A tryptophan on one strand of the target, a DUF2147 domain-containing protein, marked the binding site, forming an aromatic patch with two phenylalanines. All structures and binding effects described here were predicted by computation, and none was measured in an experiment.

Target sequence: MHRLAIFAVIAAFIMQATPSWAAGRDPWVGEYGINCPKAQCRIEITHTRGKNYHLRFVAADRMNAAKVLCKADIPMVRGRLEFTPSEQYDDGLSGSYKSDPLVWAIRTVVDGSIQFFVNNTKCGRFNMMGEYAPIGD

Starting minibinder, 87 residues: QKKVNRSTEEVKLLIQMIAFLAKNLYQKTGDAEKAYKKLYKYLNELKAGANDEQKKLIEKVMKFVEEHKGEDPEDVFDKVMEFAQSQ

At the start, binder helix 1 laid Leu13, Met17, Phe20 and Leu21 across that patch, made up of target Trp104, Phe83 and Phe117. From helix 2, binder Tyr42 and Glu45 hydrogen-bonded to the target segment running from Thr84 to Glu87.

## Variant 1: L13F

L13F left predicted affinity about where it was. On helix 1, binder Leu13 had rested against target Phe117, and the larger ring also reached target Leu102, Trp104 and Asn119. However, binder Gln16 lost its contacts with target Phe117 and Asn119, and binder Phe20 came off target Trp104, so gains and losses may have cancelled. The starting design was kept.

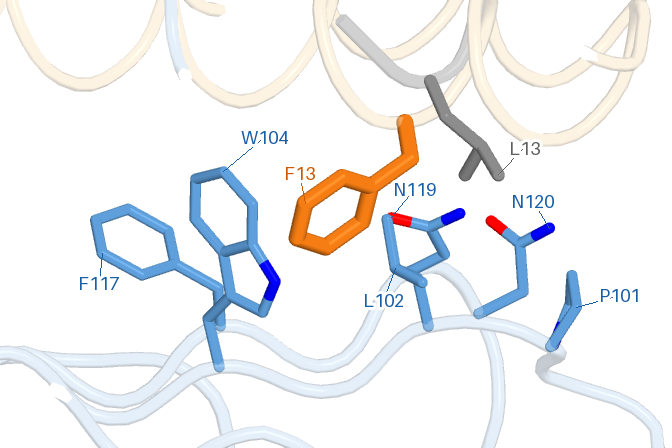
L13F, with the old side chain in gray, the new one in orange, and target residues including Leu102, Trp104 and Phe117 in blue. Dashes in these pictures mark polar contacts in a single prediction; the text goes by what most predictions agree on, which may be fewer bonds.

## Variant 2: M17A

M17A scored above the starting design and became the best design so far. Binder Met17, in helix 1, had touched target Phe83, Leu102, Trp104 and Phe117; alanine kept only Phe83 and Trp104. Meanwhile, binder Tyr42 and Leu46 gained contact with target Thr84. Removing a long side chain may have let the two helices settle more comfortably against the target.

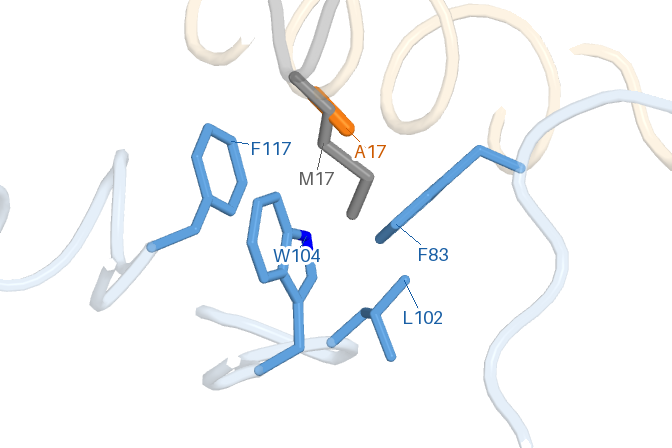
M17A among target Phe83, Leu102, Trp104 and Phe117.

## Variant 3: E45A+L46Y

E45A+L46Y brought a large predicted loss against the M17A design. On helix 2, binder Glu45 had hydrogen-bonded to target Thr84 and Ser86, and binder Leu46 had leaned on that same threonine. The variant could not be placed reliably on the target, so its contacts were unknown. Lost hydrogen bonds, crowding by tyrosine or both could have been responsible.

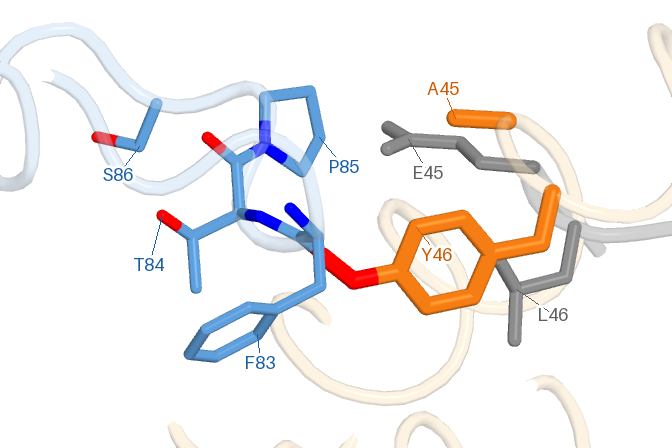
E45A+L46Y with target Phe83, Thr84, Pro85 and Ser86.

## Variant 4: L14F+K41L

With L14F+K41L, predicted affinity was lower than for the best design so far. Binder position 14, on helix 1, switched from target Phe83 to Leu102, while binder Leu41, on helix 2, settled against target Ser86, which lysine had only grazed. Binder Ala17, Phe20 and Tyr42 each lost a contact, suggesting a shift in fit that could not be assigned to either edit.

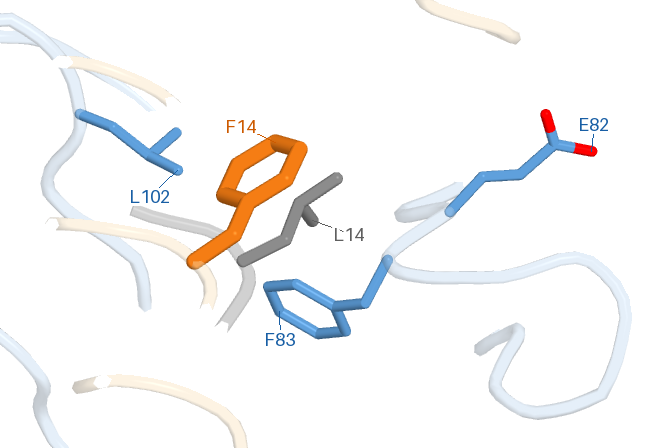
L14F beside target Glu82, Phe83 and Leu102.

## Variant 5: F20W+E45L

F20W+E45L scored far below the best design so far. Binder Phe20 had been surrounded by target Trp104, Gln115 to Phe117, Met129 and Gly130, where tryptophan may have been too bulky. Leucine at binder position 45 could not supply glutamate's side-chain hydrogen bonds. With no dependable binding arrangement predicted for the variant, both explanations remained tentative.

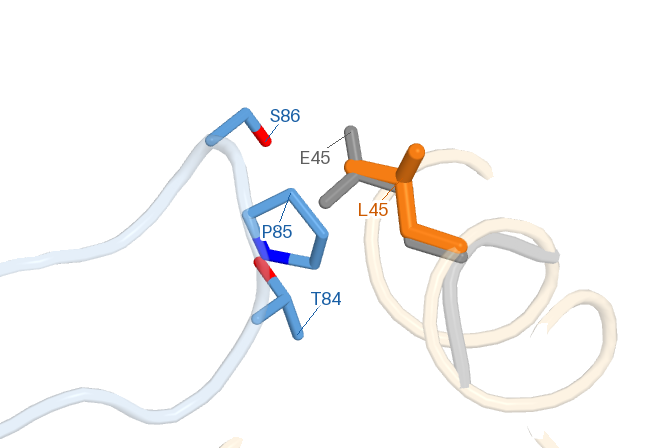
E45L, with the variant laid onto the earlier design's pose, near target Thr84, Pro85 and Ser86.

## Variant 6: E45A

E45A alone was expected to reduce affinity and was not kept. Binder Glu45 had lain along target Thr84, Pro85 and Ser86, hydrogen-bonding to both hydroxyl groups and the serine backbone. Alanine only brushed the proline and serine. A carboxylate can accept several hydrogen bonds at once, which probably suited this cluster of donors. The loss was smaller than with E45A+L46Y, suggesting that Tyr46 had added a cost in that pair.

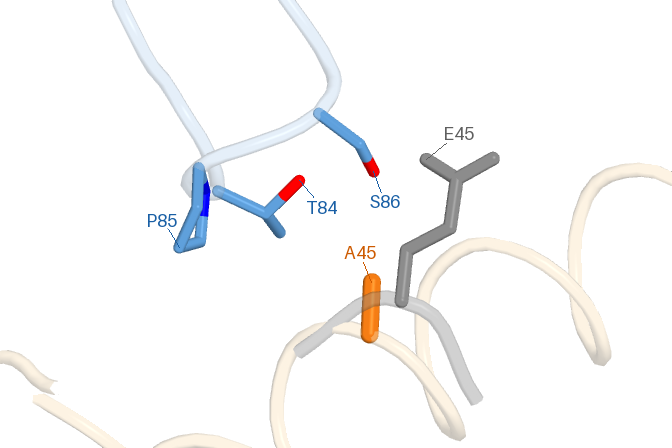
E45A next to target Thr84, Pro85 and Ser86.

## Variant 7: K41R

K41R made no appreciable difference to predicted affinity, and the M17A design stayed. Binder Lys41 had scarcely reached target Ser86, whereas arginine formed a hydrogen bond with it. At the rim of an interface, such a bond may do little more than repay the cost of displacing water and restraining a flexible side chain.

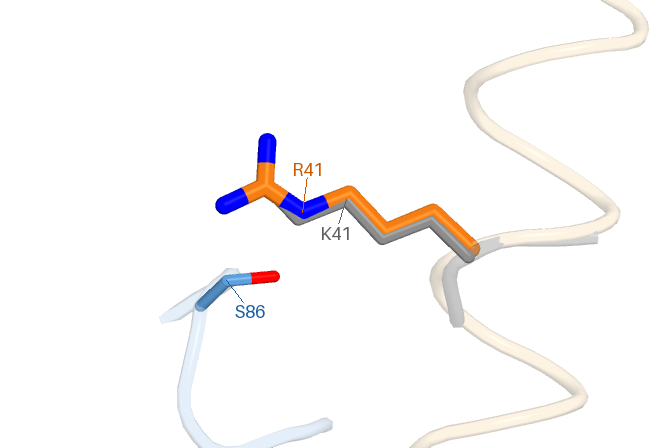
K41R beside target Ser86.

## Variant 8: L13F with Ala17 in place

L13F, now made in the M17A design, produced a large predicted gain and was carried forward. Here binder Leu13 had only skimmed target Pro101 and Leu102, while phenylalanine engaged target Leu102, Trp104, Phe117 and Asn119. Binder Glu10, Leu14 and Ala17 picked up target Leu102, Trp104 and Phe117, respectively, although other helix 1 contacts were lost.

The same edit had been neutral alongside Met17. Binder positions 13 and 17 lie one helical turn apart, so shrinking one plausibly allowed a ring at the other to fit well. An edit can be worth retesting once its neighbour has changed.

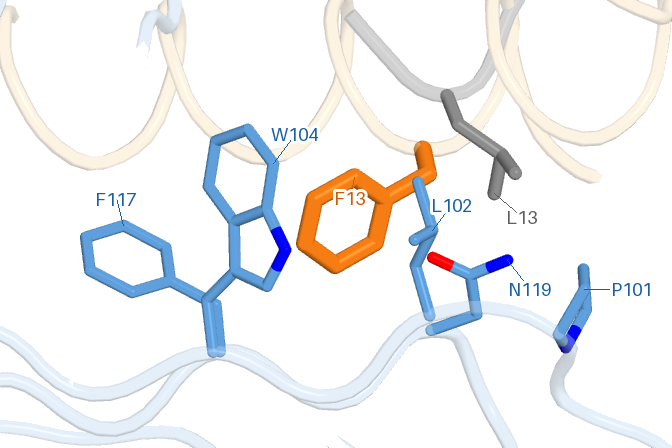
L13F among target Pro101, Leu102, Trp104, Phe117 and Asn119.

## Variant 9: Y42W+E45Q

Predicted affinity was far lower with Y42W+E45Q than for the L13F+M17A design. Binder Tyr42 had touched target Thr84 and hydrogen-bonded to target Glu87, but tryptophan found no lasting partner. Binder Gln45 lost glutamate's hydrogen bonds and merely grazed target Pro85, and binder Leu46 left target Thr84. Helix 2 thus appeared to lose its hold, though the pair did not separate the two edits' effects.

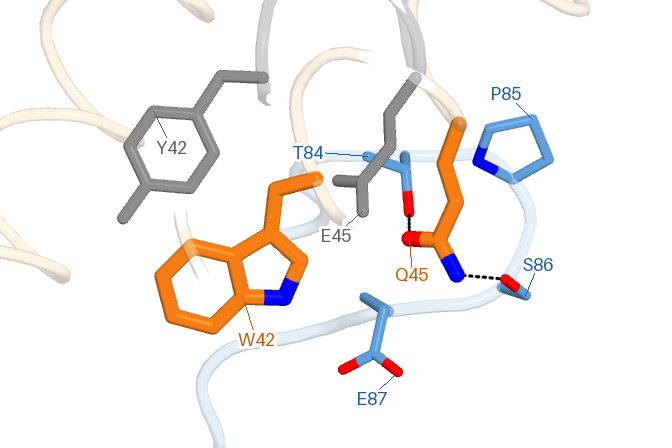
Y42W+E45Q with target Thr84, Pro85, Ser86 and Glu87.

## Variant 10: Q16R+Y42W

Q16R+Y42W was expected to enhance affinity, and both edits joined the best design so far. On helix 1, binder Gln16 had touched only target Asn119; the longer arginine also reached target Met129 and hydrogen-bonded to the backbone of target Val118. With binder Glu45 present, Trp42 lay against target Thr84 and Glu87, though without tyrosine's hydrogen bond. Binder Asn24 also gained a hydrogen bond to target Gln115. Either edit or both could have supplied the benefit.

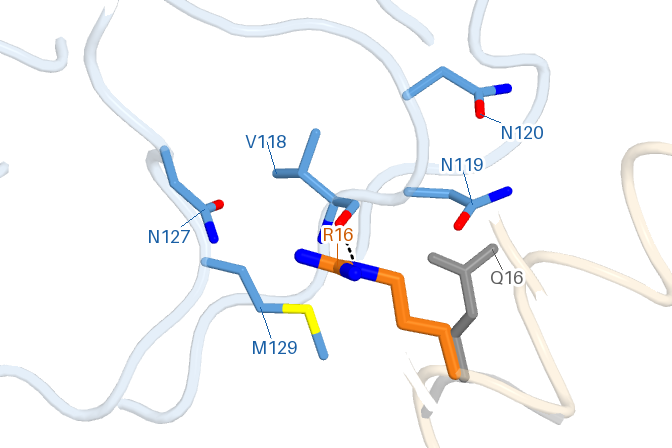
Q16R near target Val118, Asn119 and Met129.

## Variant 11: W42F

W42F scored far below the best design so far. Phenylalanine touched target Thr84 and Glu87 just as binder Trp42 had, so the contacts did not explain the drop. One possibility is that phenylalanine offered too little to this polar segment, having neither tryptophan's broad surface nor a polar group like those of tryptophan and tyrosine.

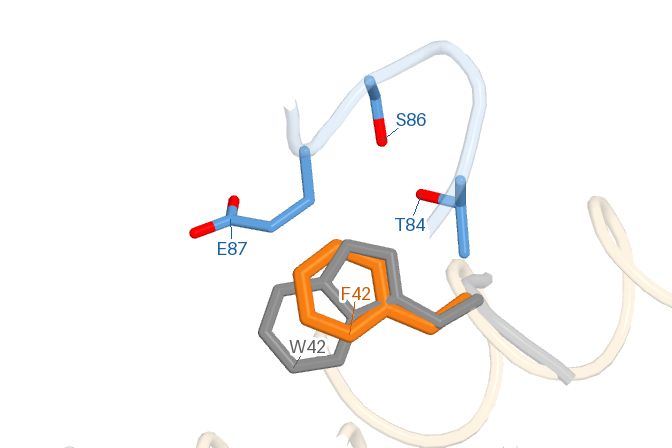
W42F beside target Thr84, Ser86 and Glu87.

## Variant 12: E10D+I18V

E10D+I18V scored about level with the best design so far and was not adopted. Both edits shortened helix 1 side chains while preserving their character. Binder Asp10 kept target Leu102 but lost Pro101, and binder Val18, like isoleucine, made only glancing contact with target Phe83 and Thr84. These peripheral positions seemed to tolerate modest trimming.

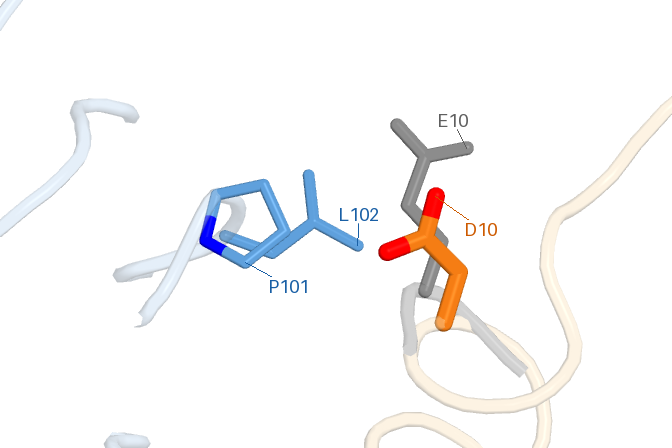
E10D next to target Pro101 and Leu102.

## Variant 13: L21Q+N24K

L21Q+N24K led to a large predicted loss. Binder Leu21 had contacted target Phe83 and Phe117; glutamine gave up the latter and hydrogen-bonded to target Tyr89. Binder position 24 traded its hydrogen bond with target Gln115 for a salt bridge to target Glu131. Binder Phe20 also lost target Met129 and Gly130. The new polar links apparently could not make up for the disturbed packing, though neither edit was tested alone.

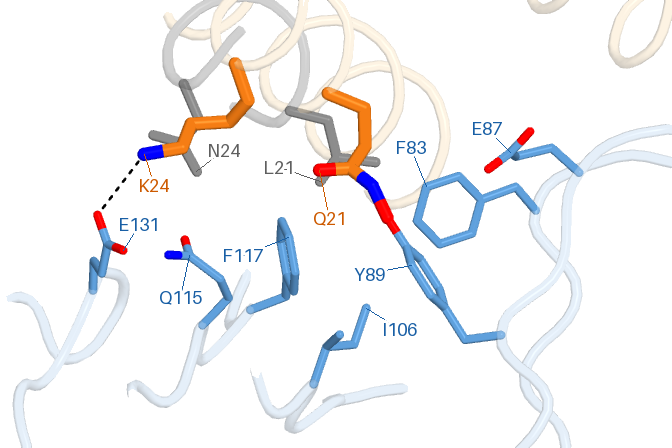
L21Q+N24K with target Phe83, Tyr89, Gln115, Phe117 and Glu131.

## Variant 14: R6L

After R6L, predicted affinity was essentially unchanged, and arginine was retained. Binder Arg6, in the loop before helix 1, had made only faint contact with target Phe83, and leucine made no consistent contact at all. The position probably lay too far out for added hydrophobicity to matter.

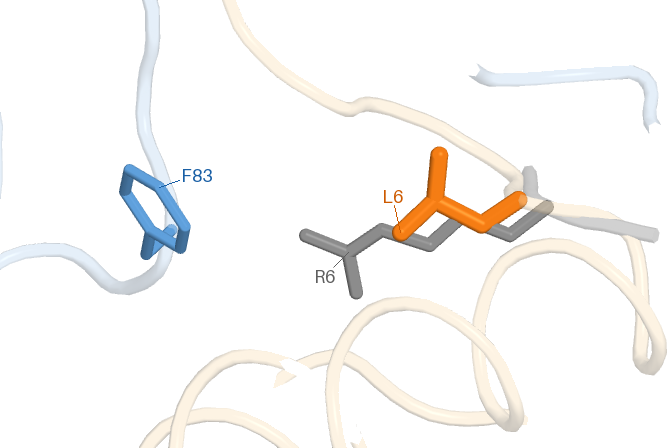
R6L with target Phe83.

## Variant 15: E9R

E9R was expected to reduce affinity sharply. Early in helix 1, binder Glu9 had rested on target Pro101 and hydrogen-bonded to target Asn120. Arginine lost that bond and only skimmed target Ser99 and Pro101. Binder Glu10 and Leu14 lost contacts too, and binder Arg16 shifted its hydrogen bonding from target Val118 to Asn119. The charge reversal may have unseated this end of the helix.

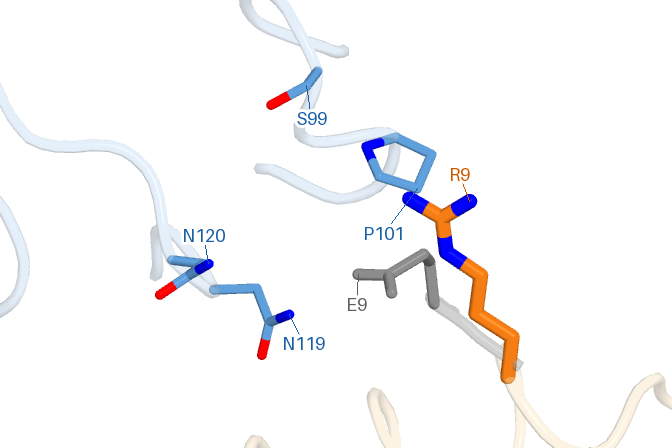
E9R near target Ser99, Pro101, Asn119 and Asn120.

## Variant 16: A17N

A17N gave far lower predicted affinity. Asparagine touched target Phe83 and Phe117, as binder Ala17 had, but binder Asn24 and Gln85 lost their hydrogen bonds to the target. Burying an amide against aromatic rings without a hydrogen-bonding partner was probably costly. Together with M17A, this suggested that the position favored a side chain both small and nonpolar.

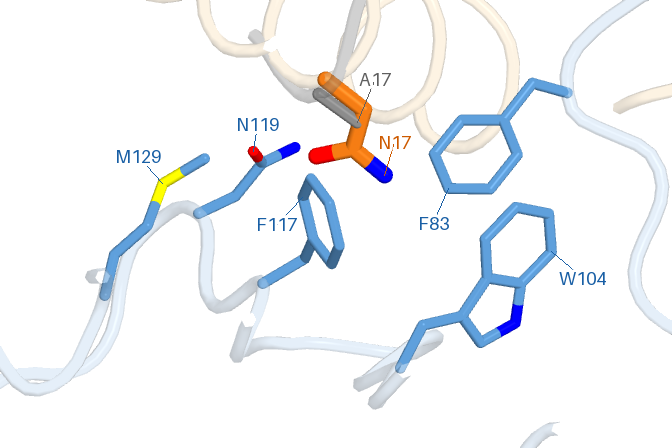
A17N among target residues including Phe83, Trp104 and Phe117.

## Variant 17: R16Q+S86E

R16Q+S86E scored far below the best design so far. Returning binder position 16 to glutamine gave a hydrogen bond to target Asn119 but removed the links to target Met129 and the Val118 backbone. Binder position 86, on helix 4, had no stable contact as either residue. Losing arginine was therefore the likelier cause, although an effect of the added negative charge could not be excluded.

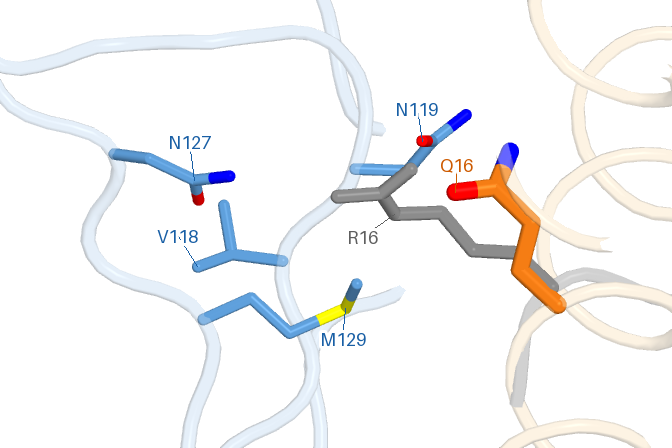
R16Q beside target Val118, Asn119, Asn127 and Met129.

## Variant 18: F13E

F13E carried a large predicted loss. Glutamate gave up binder Phe13's contacts with target Leu102, Trp104 and Phe117, and sat close to the negatively charged target Asp100. Lost nonpolar packing and charge repulsion probably outweighed its new hydrogen bond to target Asn119.

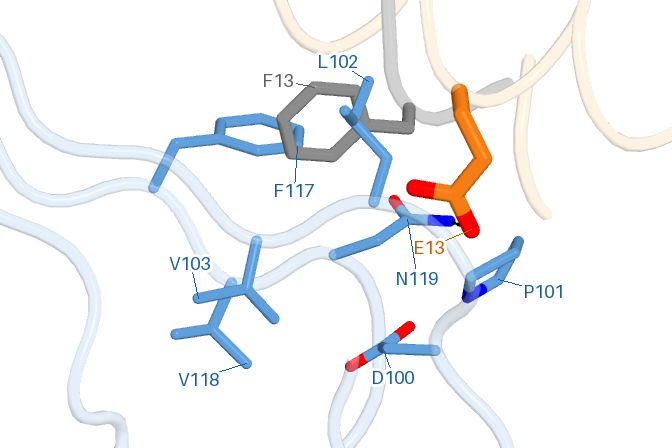
F13E with target Asp100, Pro101, Leu102, Phe117 and Asn119.

## The final design

The best design overall was variant 10, carrying L13F+Q16R+M17A+Y42W. Its predicted affinity was far higher than that of the starting design, and its interface was modelled with confidence.

Final sequence: QKKVNRSTEEVKFLIRAIAFLAKNLYQKTGDAEKAYKKLYKWLNELKAGANDEQKKLIEKVMKFVEEHKGEDPEDVFDKVMEFAQSQ

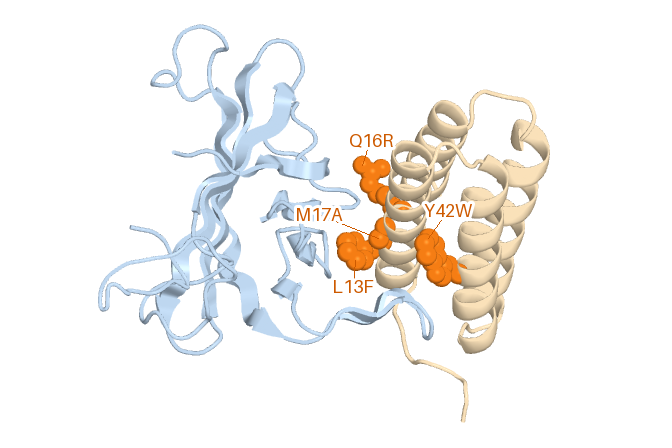
The whole final complex, with the target in pale blue, the binder in pale orange and the side chains that differ from the start as orange spheres.

## What this target wants from a binder

The predictions favored a nonpolar face on helix 1 covering target Phe83, Leu102, Trp104 and Phe117. Its centre was an aromatic ring at binder position 13 paired with a small alanine at 17, surrounded by binder Leu14, Phe20 and Leu21. Polar binder residues bordered that face: Glu9 bonded to target Asn120, Arg16 to the target Val118 backbone, and Asn24 to target Gln115. On helix 2, the predictions favored glutamate at 45 for target Thr84 and Ser86 and, alongside it, tryptophan at 42.

The single binder changes to avoid were a negative charge at 13, a long or polar side chain at 17, arginine at 9, phenylalanine at 42 and alanine at 45. Larger rings at 14, 20 and 46, and the polar replacements at 21 and 24, were disfavored only in paired edits, so that evidence was weaker. Extra hydrogen bonds or salt bridges did not raise predicted affinity when they came at the expense of packing on the target's aromatic patch.